Designing an antibody against the thiamine biosynthesis protein ThiS

How can an antibody grip a surface where greasy side chains lie among charges of both signs? It has to cover the nonpolar groups while giving nearby charges a partner or access to water. That is the problem posed by this site on ThiS, a small sulfur carrier protein, here from Thermodesulfobacteriota.

Target sequence: MDIICNGEQKNISPLTTLQDLALTLGLNPRGIVAELNGKIVEHGSFAEHTLREGDRVELIRFVGGG

Starting antibody variable domains: VH: EVQLVESGGGLVQPGGSLRLSCAASGFTISNKLIHWVRQAPGKGLEWVARIYAPASYTRYADSVKGRFTISADTSKNTAYLQMNSLRAEDTAVYYCAKESVTRSQLGFDVWGQGTLVTVSS VL: DIQMTQSPSSLSASVGDRVTITCRASQDLRDGNNYDLAWYQQKPGKAPKLLIYWASRLQSGVPSRFSGSGSGTDFTLTISSLQPEDFATYYCQQFYDMPRTFGQGTKVEIK

Predicted structure:
Amino acid sequence: MDIICNGEQKNISPLTTLQDLALTLGLNPRGIVAELNGKIVEHGSFAEHTLREGDRVELIRFVGGG
Amino acid sequence: EVQLVESGGGLVQPGGSLRLSCAASGFTISNKLIHWVRQAPGKGLEWVARIYAPASYTRYADSVKGRFTISADTSKNTAYLQMNSLRAEDTAVYYCAKESVTRSQLGFDVWGQGTLVTVSS
Amino acid sequence: DIQMTQSPSSLSASVGDRVTITCRASQDLRDGNNYDLAWYQQKPGKAPKLLIYWASRLQSGVPSRFSGSGSGTDFTLTISSLQPEDFATYYCQQFYDMPRTFGQGTKVEIK
């Protein structure tokens, strides 16, 4: 299935979660936040959001991280 | 008691600048969304800007992009709206509002009382 | 952007009347098992107050005479028996996508 991640089309497997996507991209979920289809999702909920065809995801690093 | 209080409104000339504050109490802004919503006299509600403070992740209405900047100081539990290059059509009561993060999404569940910005020659 | 259209723009009613306000979105607001649609009440000189979220869920502290219904693109706010304190302007709002957008408002006036 295809999604838009940070403005780029990506092909992903069915049942891929936001957590799976972040890990596949080499990101630490605890260091980021997602915007999924216009809604903010915090890392504690990433595993509960299964991605679907056409989903729009922005993955954003925390600023001021020291 | 959960509360938002806006301040900083006033009369300003076209092309001028103004900074609004939105002070939160009873909750921390570091895990909430803070929005600015405006209402021109006798008109409806218009969304202006949103910030997710931990990531400084912002969104703006097209009508204000490049002129307005939303920011937050989590140590003061306060959000701000810096308004530059003000125009007559920016005249409105400016509200700040809280939106919960996904899964506890309730729309805008807390609103301030608003602060009036008048842009006039 | 998702456009929200309310009907009517205004209405006059008496205490005890059943009042119905409609809201139409320019696209489907379904998000899983919910619709991302809220209703607000605003009295003159005051901030809006959240009444209904997810199209039909009552916010805490809101009287049960308020109810919301609808699906897809068409939504309704109902006041089953209008009270003196219900004379106000009502707005629908989508929170399905950015930017968040509002209907133009419906003013409910005393007949």

All structures and effects described here are computed predictions, and real binding may differ. Numbering runs sequentially along each chain. Antibody residues are marked heavy-chain or light-chain, and all others belong to the target. Each variant is built on and compared with the parent, the best design so far.

What happens with heavy-chain L33Y and A55V plus light-chain M98N? The original side chains rest against the target's I40, F62 and G38, respectively.

Prediction: Affinity is expected to fall sharply, so the parent stays. The tyrosine and asparagine both hydrogen-bond to E35, and the valine reaches V33 and I60. However, heavy-chain T102 loses its backbone hydrogen bond with I40, and packing on E42 disappears. The new contacts may come at the cost of the existing fit.

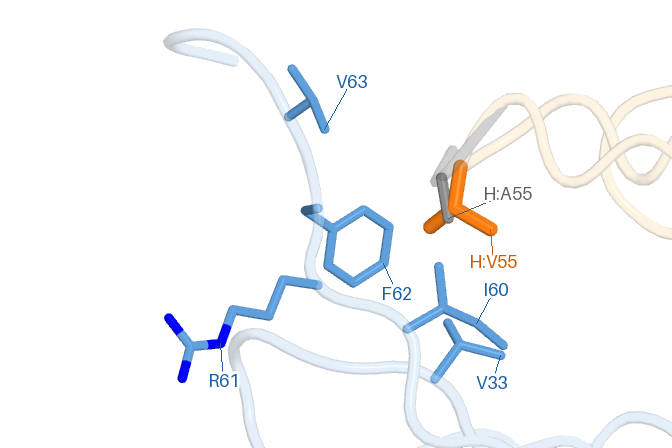
Heavy-chain A55V near V33, I60 and F62, with the old side chain gray, the new one orange and target residues blue. The close-ups each come from a single predicted structure, whose polar contacts are dashed; the text goes by what most predictions agree on, which may be fewer bonds.

How do heavy-chain P54L and light-chain F95S fare? The proline, in CDR-H2, lies against F62, while the phenylalanine, in CDR-L3, only grazes K39.

Prediction: The pair is expected to enhance affinity and becomes the parent. The leucine still covers F62 and adds a backbone hydrogen bond with V63. Unlike proline, leucine has a backbone NH to donate, which may help, although the serine could also contribute.

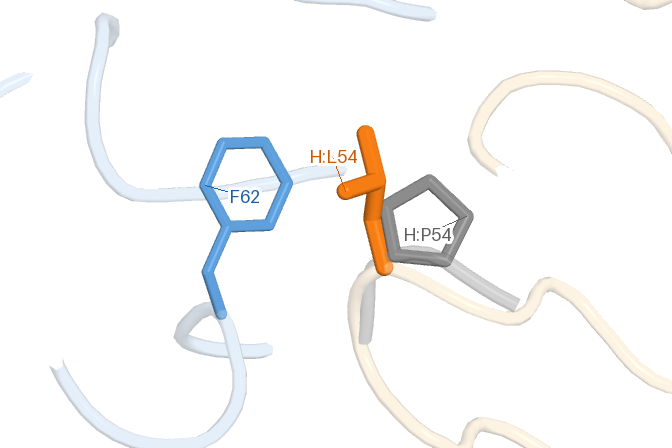
Heavy-chain P54L beside the target's F62.

What does heavy-chain A55V do alone? The alanine sits against F62.

Prediction: It is expected to reduce affinity and is dropped. Valine adds contact with I60, but neighboring heavy-chain L54 loses its bond to V63. In this version of the loop, the branched side chain may nudge the backbone out of place.

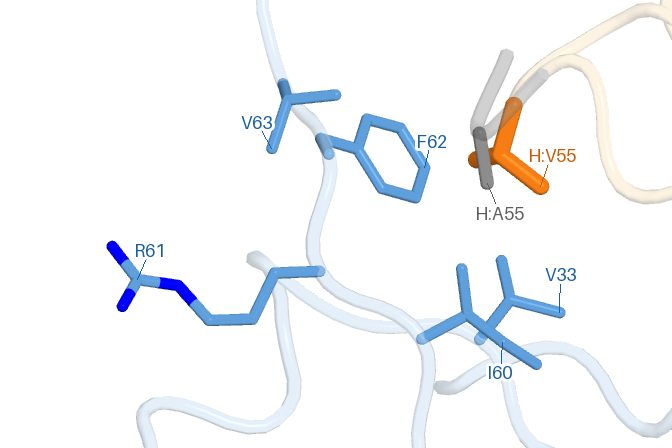
Heavy-chain A55V among V33, I60, F62 and V63.

What about heavy-chain Y52K with light-chain D31Q? The tyrosine touches V33 and I40 and hydrogen-bonds to E42. The aspartate, in CDR-L1, forms a salt bridge with K39.

Prediction: A large loss of affinity is expected, and the parent stands. The model cannot place this antibody reliably, so its contacts are unknown. Removing either the aromatic ring or the charge could be responsible.

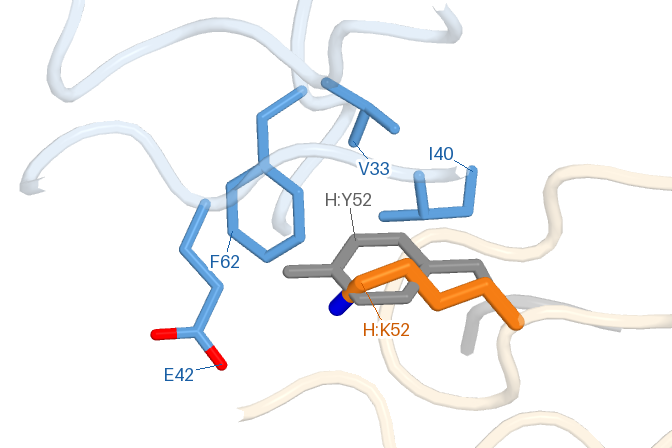
Heavy-chain Y52K with the target's V33, I40 and E42.

Next, what follows from heavy-chain L54I and Y57T? The leucine contacts F62 and V63, while the tyrosine lies across E35, I40 and I60 and hydrogen-bonds to E35.

Prediction: Both are discarded, as they are expected to reduce affinity greatly. Isoleucine preserves the leucine's contacts. Threonine keeps the hydrogen bond and I60 but no longer packs against E35 or I40, suggesting that a hydroxyl cannot stand in for the whole ring.

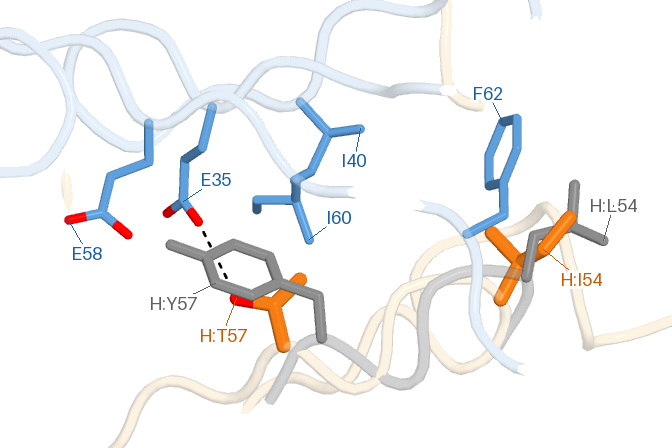
Heavy-chain Y57T and L54I near E35, I40, I60 and F62.

How does the interface respond to heavy-chain A55D, S56W and R59T? The alanine meets F62, the serine brushes V63, and the arginine pairs with E35.

Prediction: Much weaker binding is expected, leaving the parent in place. The antibody shifts, and the aspartate hydrogen-bonds to H43, while neither the tryptophan nor the threonine finds a lasting partner. Heavy-chain Y52 leaves V33 and E42. Losing the salt bridge and putting a charge against nonpolar residues are both plausible costs.

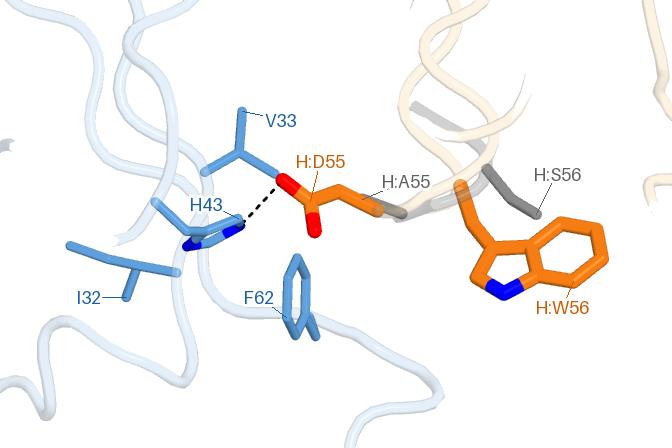
Heavy-chain A55D and S56W near V33, H43 and F62, with the old antibody laid onto the new pose.

Suppose heavy-chain A53P and A55V are combined with light-chain R30Y? Of the original residues, only heavy-chain A55 has a steady contact, with F62.

Prediction: This combination is expected to enhance affinity and is carried forward. The valine spans V33, I60 and F62, the tyrosine gains a backbone hydrogen bond to R52, and light-chain Y96 settles against N37 and G38. The V63 bond is again lost. Since the valine was unfavorable alone, its companions probably matter. The proline makes no steady contact but might shape the loop.

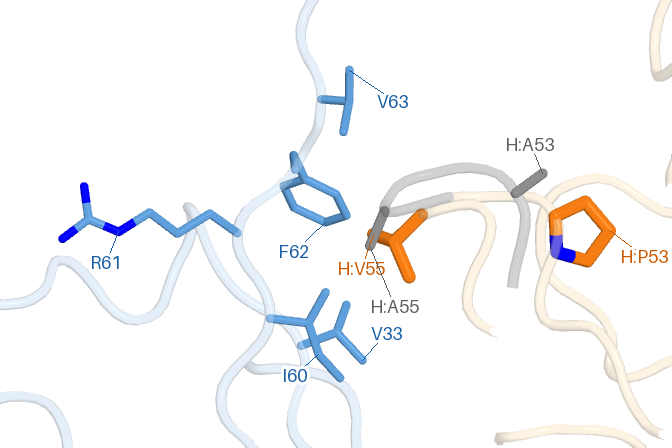
Heavy-chain A55V and A53P near V33, I60 and F62.

What is the effect of heavy-chain Y52H with light-chain D97E? The tyrosine contacts V33, I40 and E42, and the aspartate forms a salt bridge with R56.

Prediction: Expected affinity drops steeply, and neither is kept. Histidine retains the E42 hydrogen bond but leaves V33 and I40. Glutamate misses R56, and light-chain Y96 loses contacts with N37 and G38. Similar chemistry evidently need not give the same fit.

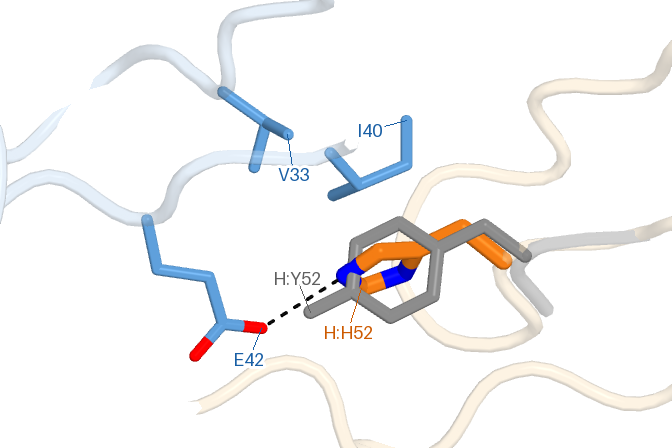
Heavy-chain Y52H beside V33, I40 and E42.

What does heavy-chain L106D change? This CDR-H3 leucine has no consistent target contact.

Prediction: The replacement is expected to enhance affinity, giving a new parent. Aspartate forms a salt bridge with K39 as light-chain D31 loses its own and heavy-chain Q105 lets go of K39 and I40. Light-chain S95 now hydrogen-bonds to K39, and light-chain Y96 to N37. A well-placed carboxylate appears to organize a better network around the lysine.

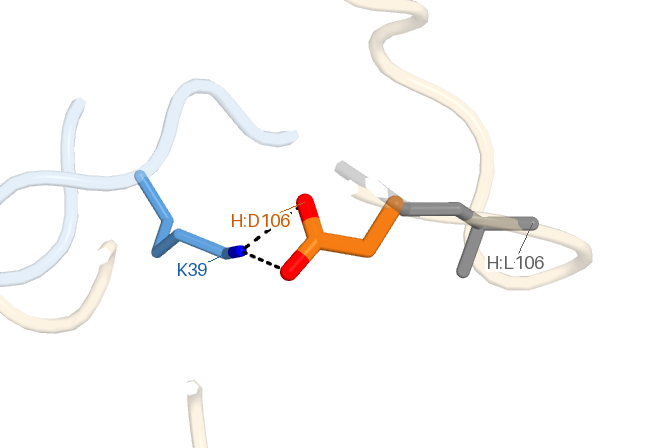
Heavy-chain L106D next to the target's K39.

How would heavy-chain L33Y and R103F behave together? The leucine leans on I40 and the arginine on H49.

Prediction: They are expected to reduce affinity severely and are set aside. No dependable pose emerges, so contacts cannot explain the result. Both variants carrying this tyrosine fare poorly, hinting at crowding, though neither tests it alone.

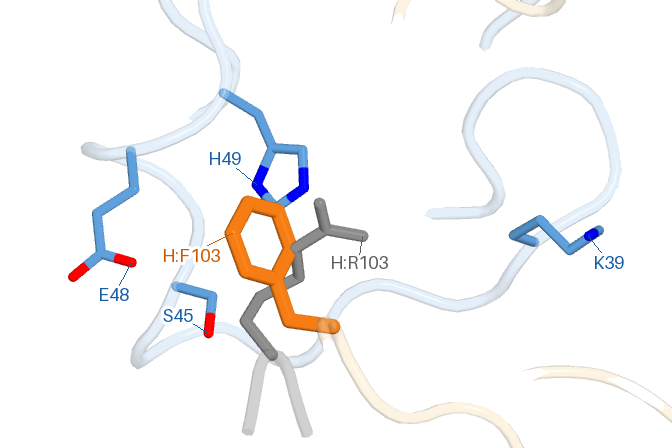
Heavy-chain R103F near S45, E48 and H49.

What if light-chain Y30W and D36W are introduced? The tyrosine lies against R52 and bonds to it through the backbone, while the aspartate pairs with K39.

Prediction: The parent remains, since this variant is expected to bind far more weakly. The first tryptophan scarcely reaches R52. The second touches K39 but offers no countercharge, and heavy-chain D106 and light-chain S95 also lose their bonds to that lysine. Bulk here probably disrupts the polar network.

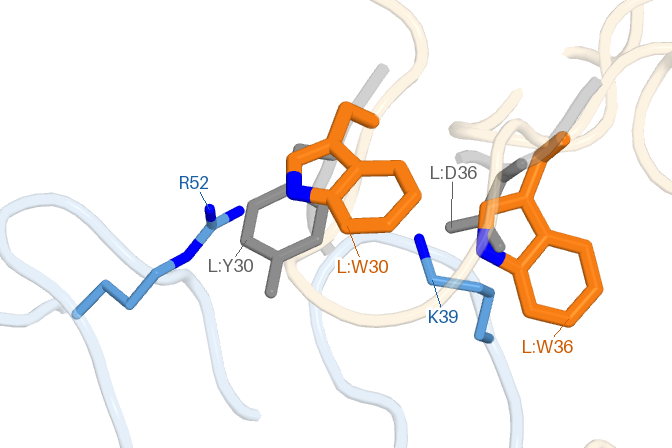
Light-chain D36W and Y30W near K39 and R52.

What comes of heavy-chain S100V and F108M with light-chain D97G? The first two positions make no steady target contact, and the aspartate pairs with R56.

Prediction: Affinity is expected to stay about level, so the parent is retained. The valine and methionine remain uninvolved, and glycine gives up the salt bridge. Either that bridge matters little or the other replacements compensate.

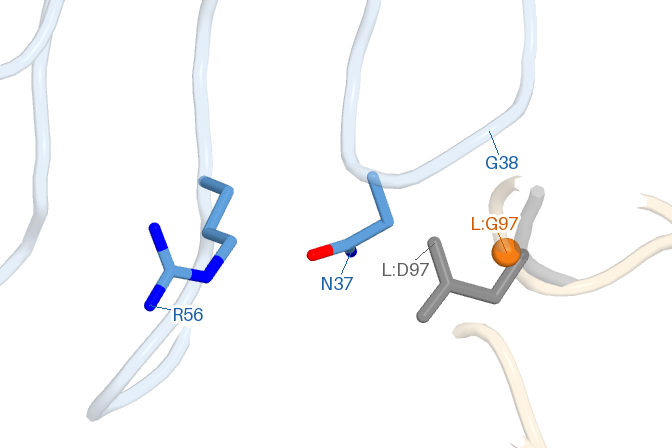
Light-chain D97G near N37, G38 and R56.

Now consider heavy-chain R103I with light-chain Y96T: what changes? The arginine rests on H49. The tyrosine packs against and hydrogen-bonds to N37, and its backbone bonds with G38.

Prediction: A major reduction in affinity is expected, and the pair is rejected. Isoleucine only skims H49. Threonine keeps the backbone bond but loses N37, and light-chain S95 releases K39. Both new side chains may be too short.

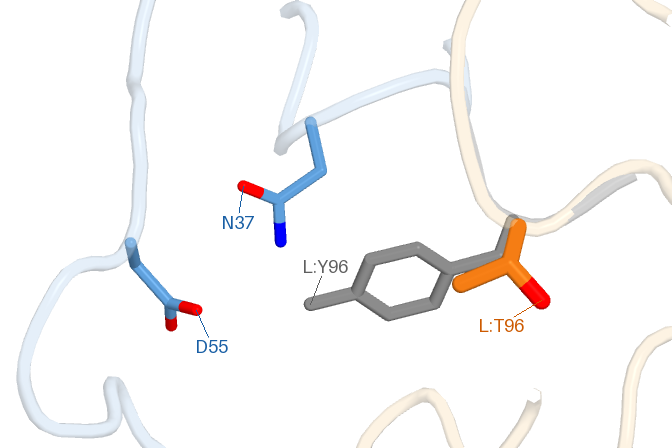
Light-chain Y96T near the target's N37 and D55.

And light-chain D97G by itself, at the position that pairs with R56?

Prediction: It is expected to leave affinity essentially unchanged and is not adopted. The salt bridge disappears, so it seems dispensable, perhaps because water satisfies these charges equally well. The earlier loss with glutamate here therefore probably had another cause, such as the accompanying histidine or the disturbed neighboring contacts.

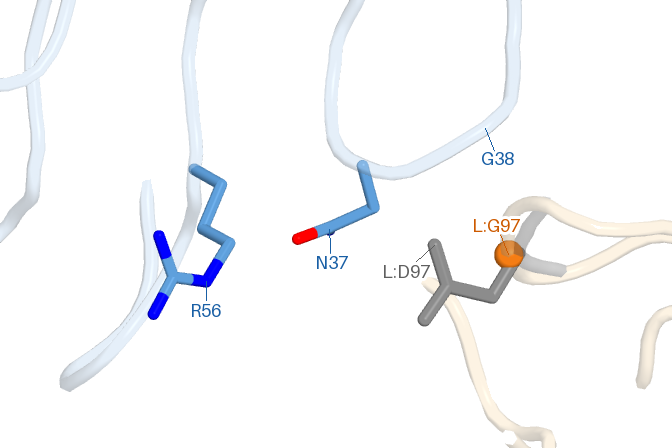
Light-chain D97G with target residues N37, G38 and R56.

Where do heavy-chain L33N and T58A lead? The leucine touches I40, while the threonine has no regular partner.

Prediction: Little change in affinity is expected, and the parent is kept. Asparagine hardly contacts I40, heavy-chain R50 loses its bond to G38, and heavy-chain V55 gains contact with V33. The leucine's packing appears nonessential.

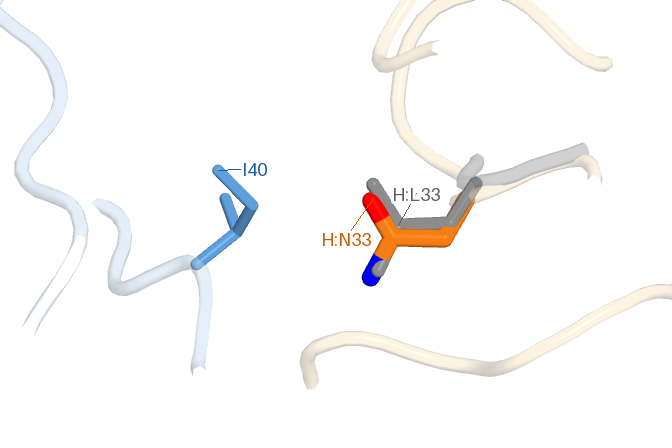
Heavy-chain L33N beside the target's I40.

The best design carries heavy-chain A53P, P54L, A55V and L106D with light-chain R30Y and F95S. Its interface is modelled with confidence, and its predicted binding is far better than that of the starting antibody.

Final sequences: VH: EVQLVESGGGLVQPGGSLRLSCAASGFTISNKLIHWVRQAPGKGLEWVARIYPLVSYTRYADSVKGRFTISADTSKNTAYLQMNSLRAEDTAVYYCAKESVTRSQDGFDVWGQGTLVTVSS VL: DIQMTQSPSSLSASVGDRVTITCRASQDLYDGNNYDLAWYQQKPGKAPKLLIYWASRLQSGVPSRFSGSGSGTDFTLTISSLQPEDFATYYCQQSYDMPRTFGQGTKVEIK

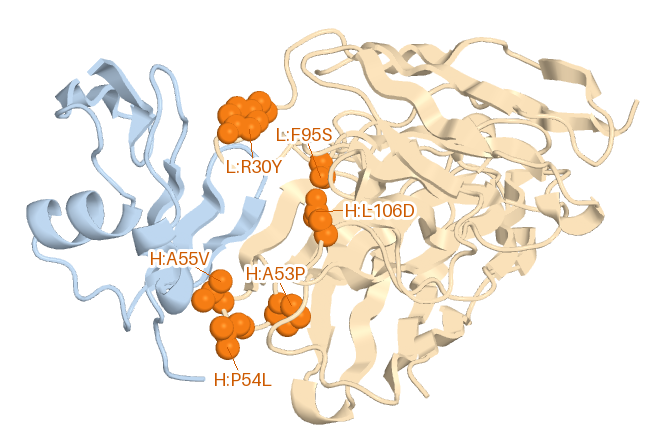
The final complex, with the target pale blue, the antibody pale orange and side chains that differ from the start as orange spheres.

So what does ThiS want from a binder? The predictions favor covering V33, I40, I60 and F62 with tyrosines at heavy-chain 52 and 57, whose hydroxyls also meet E42 and E35. Beside them go aliphatic side chains at heavy-chain 54 and 55, with valine at 55 favored only alongside other replacements. The preferred design pairs E35 with heavy-chain R50 and R59, and surrounds K39 with heavy-chain D106 and light-chain D36 and S95. Light-chain Y30 and Y96 and heavy-chain R103 reach R52, N37 and H49, respectively, while R56 seems to need no partner.

The predictions argue against replacing the CDR-H2 tyrosines, shortening heavy-chain R59 or R103 or light-chain Y96, and putting large rings at heavy-chain 33 or light-chain 36. These warnings come from combined replacements, so each residue's share remains uncertain.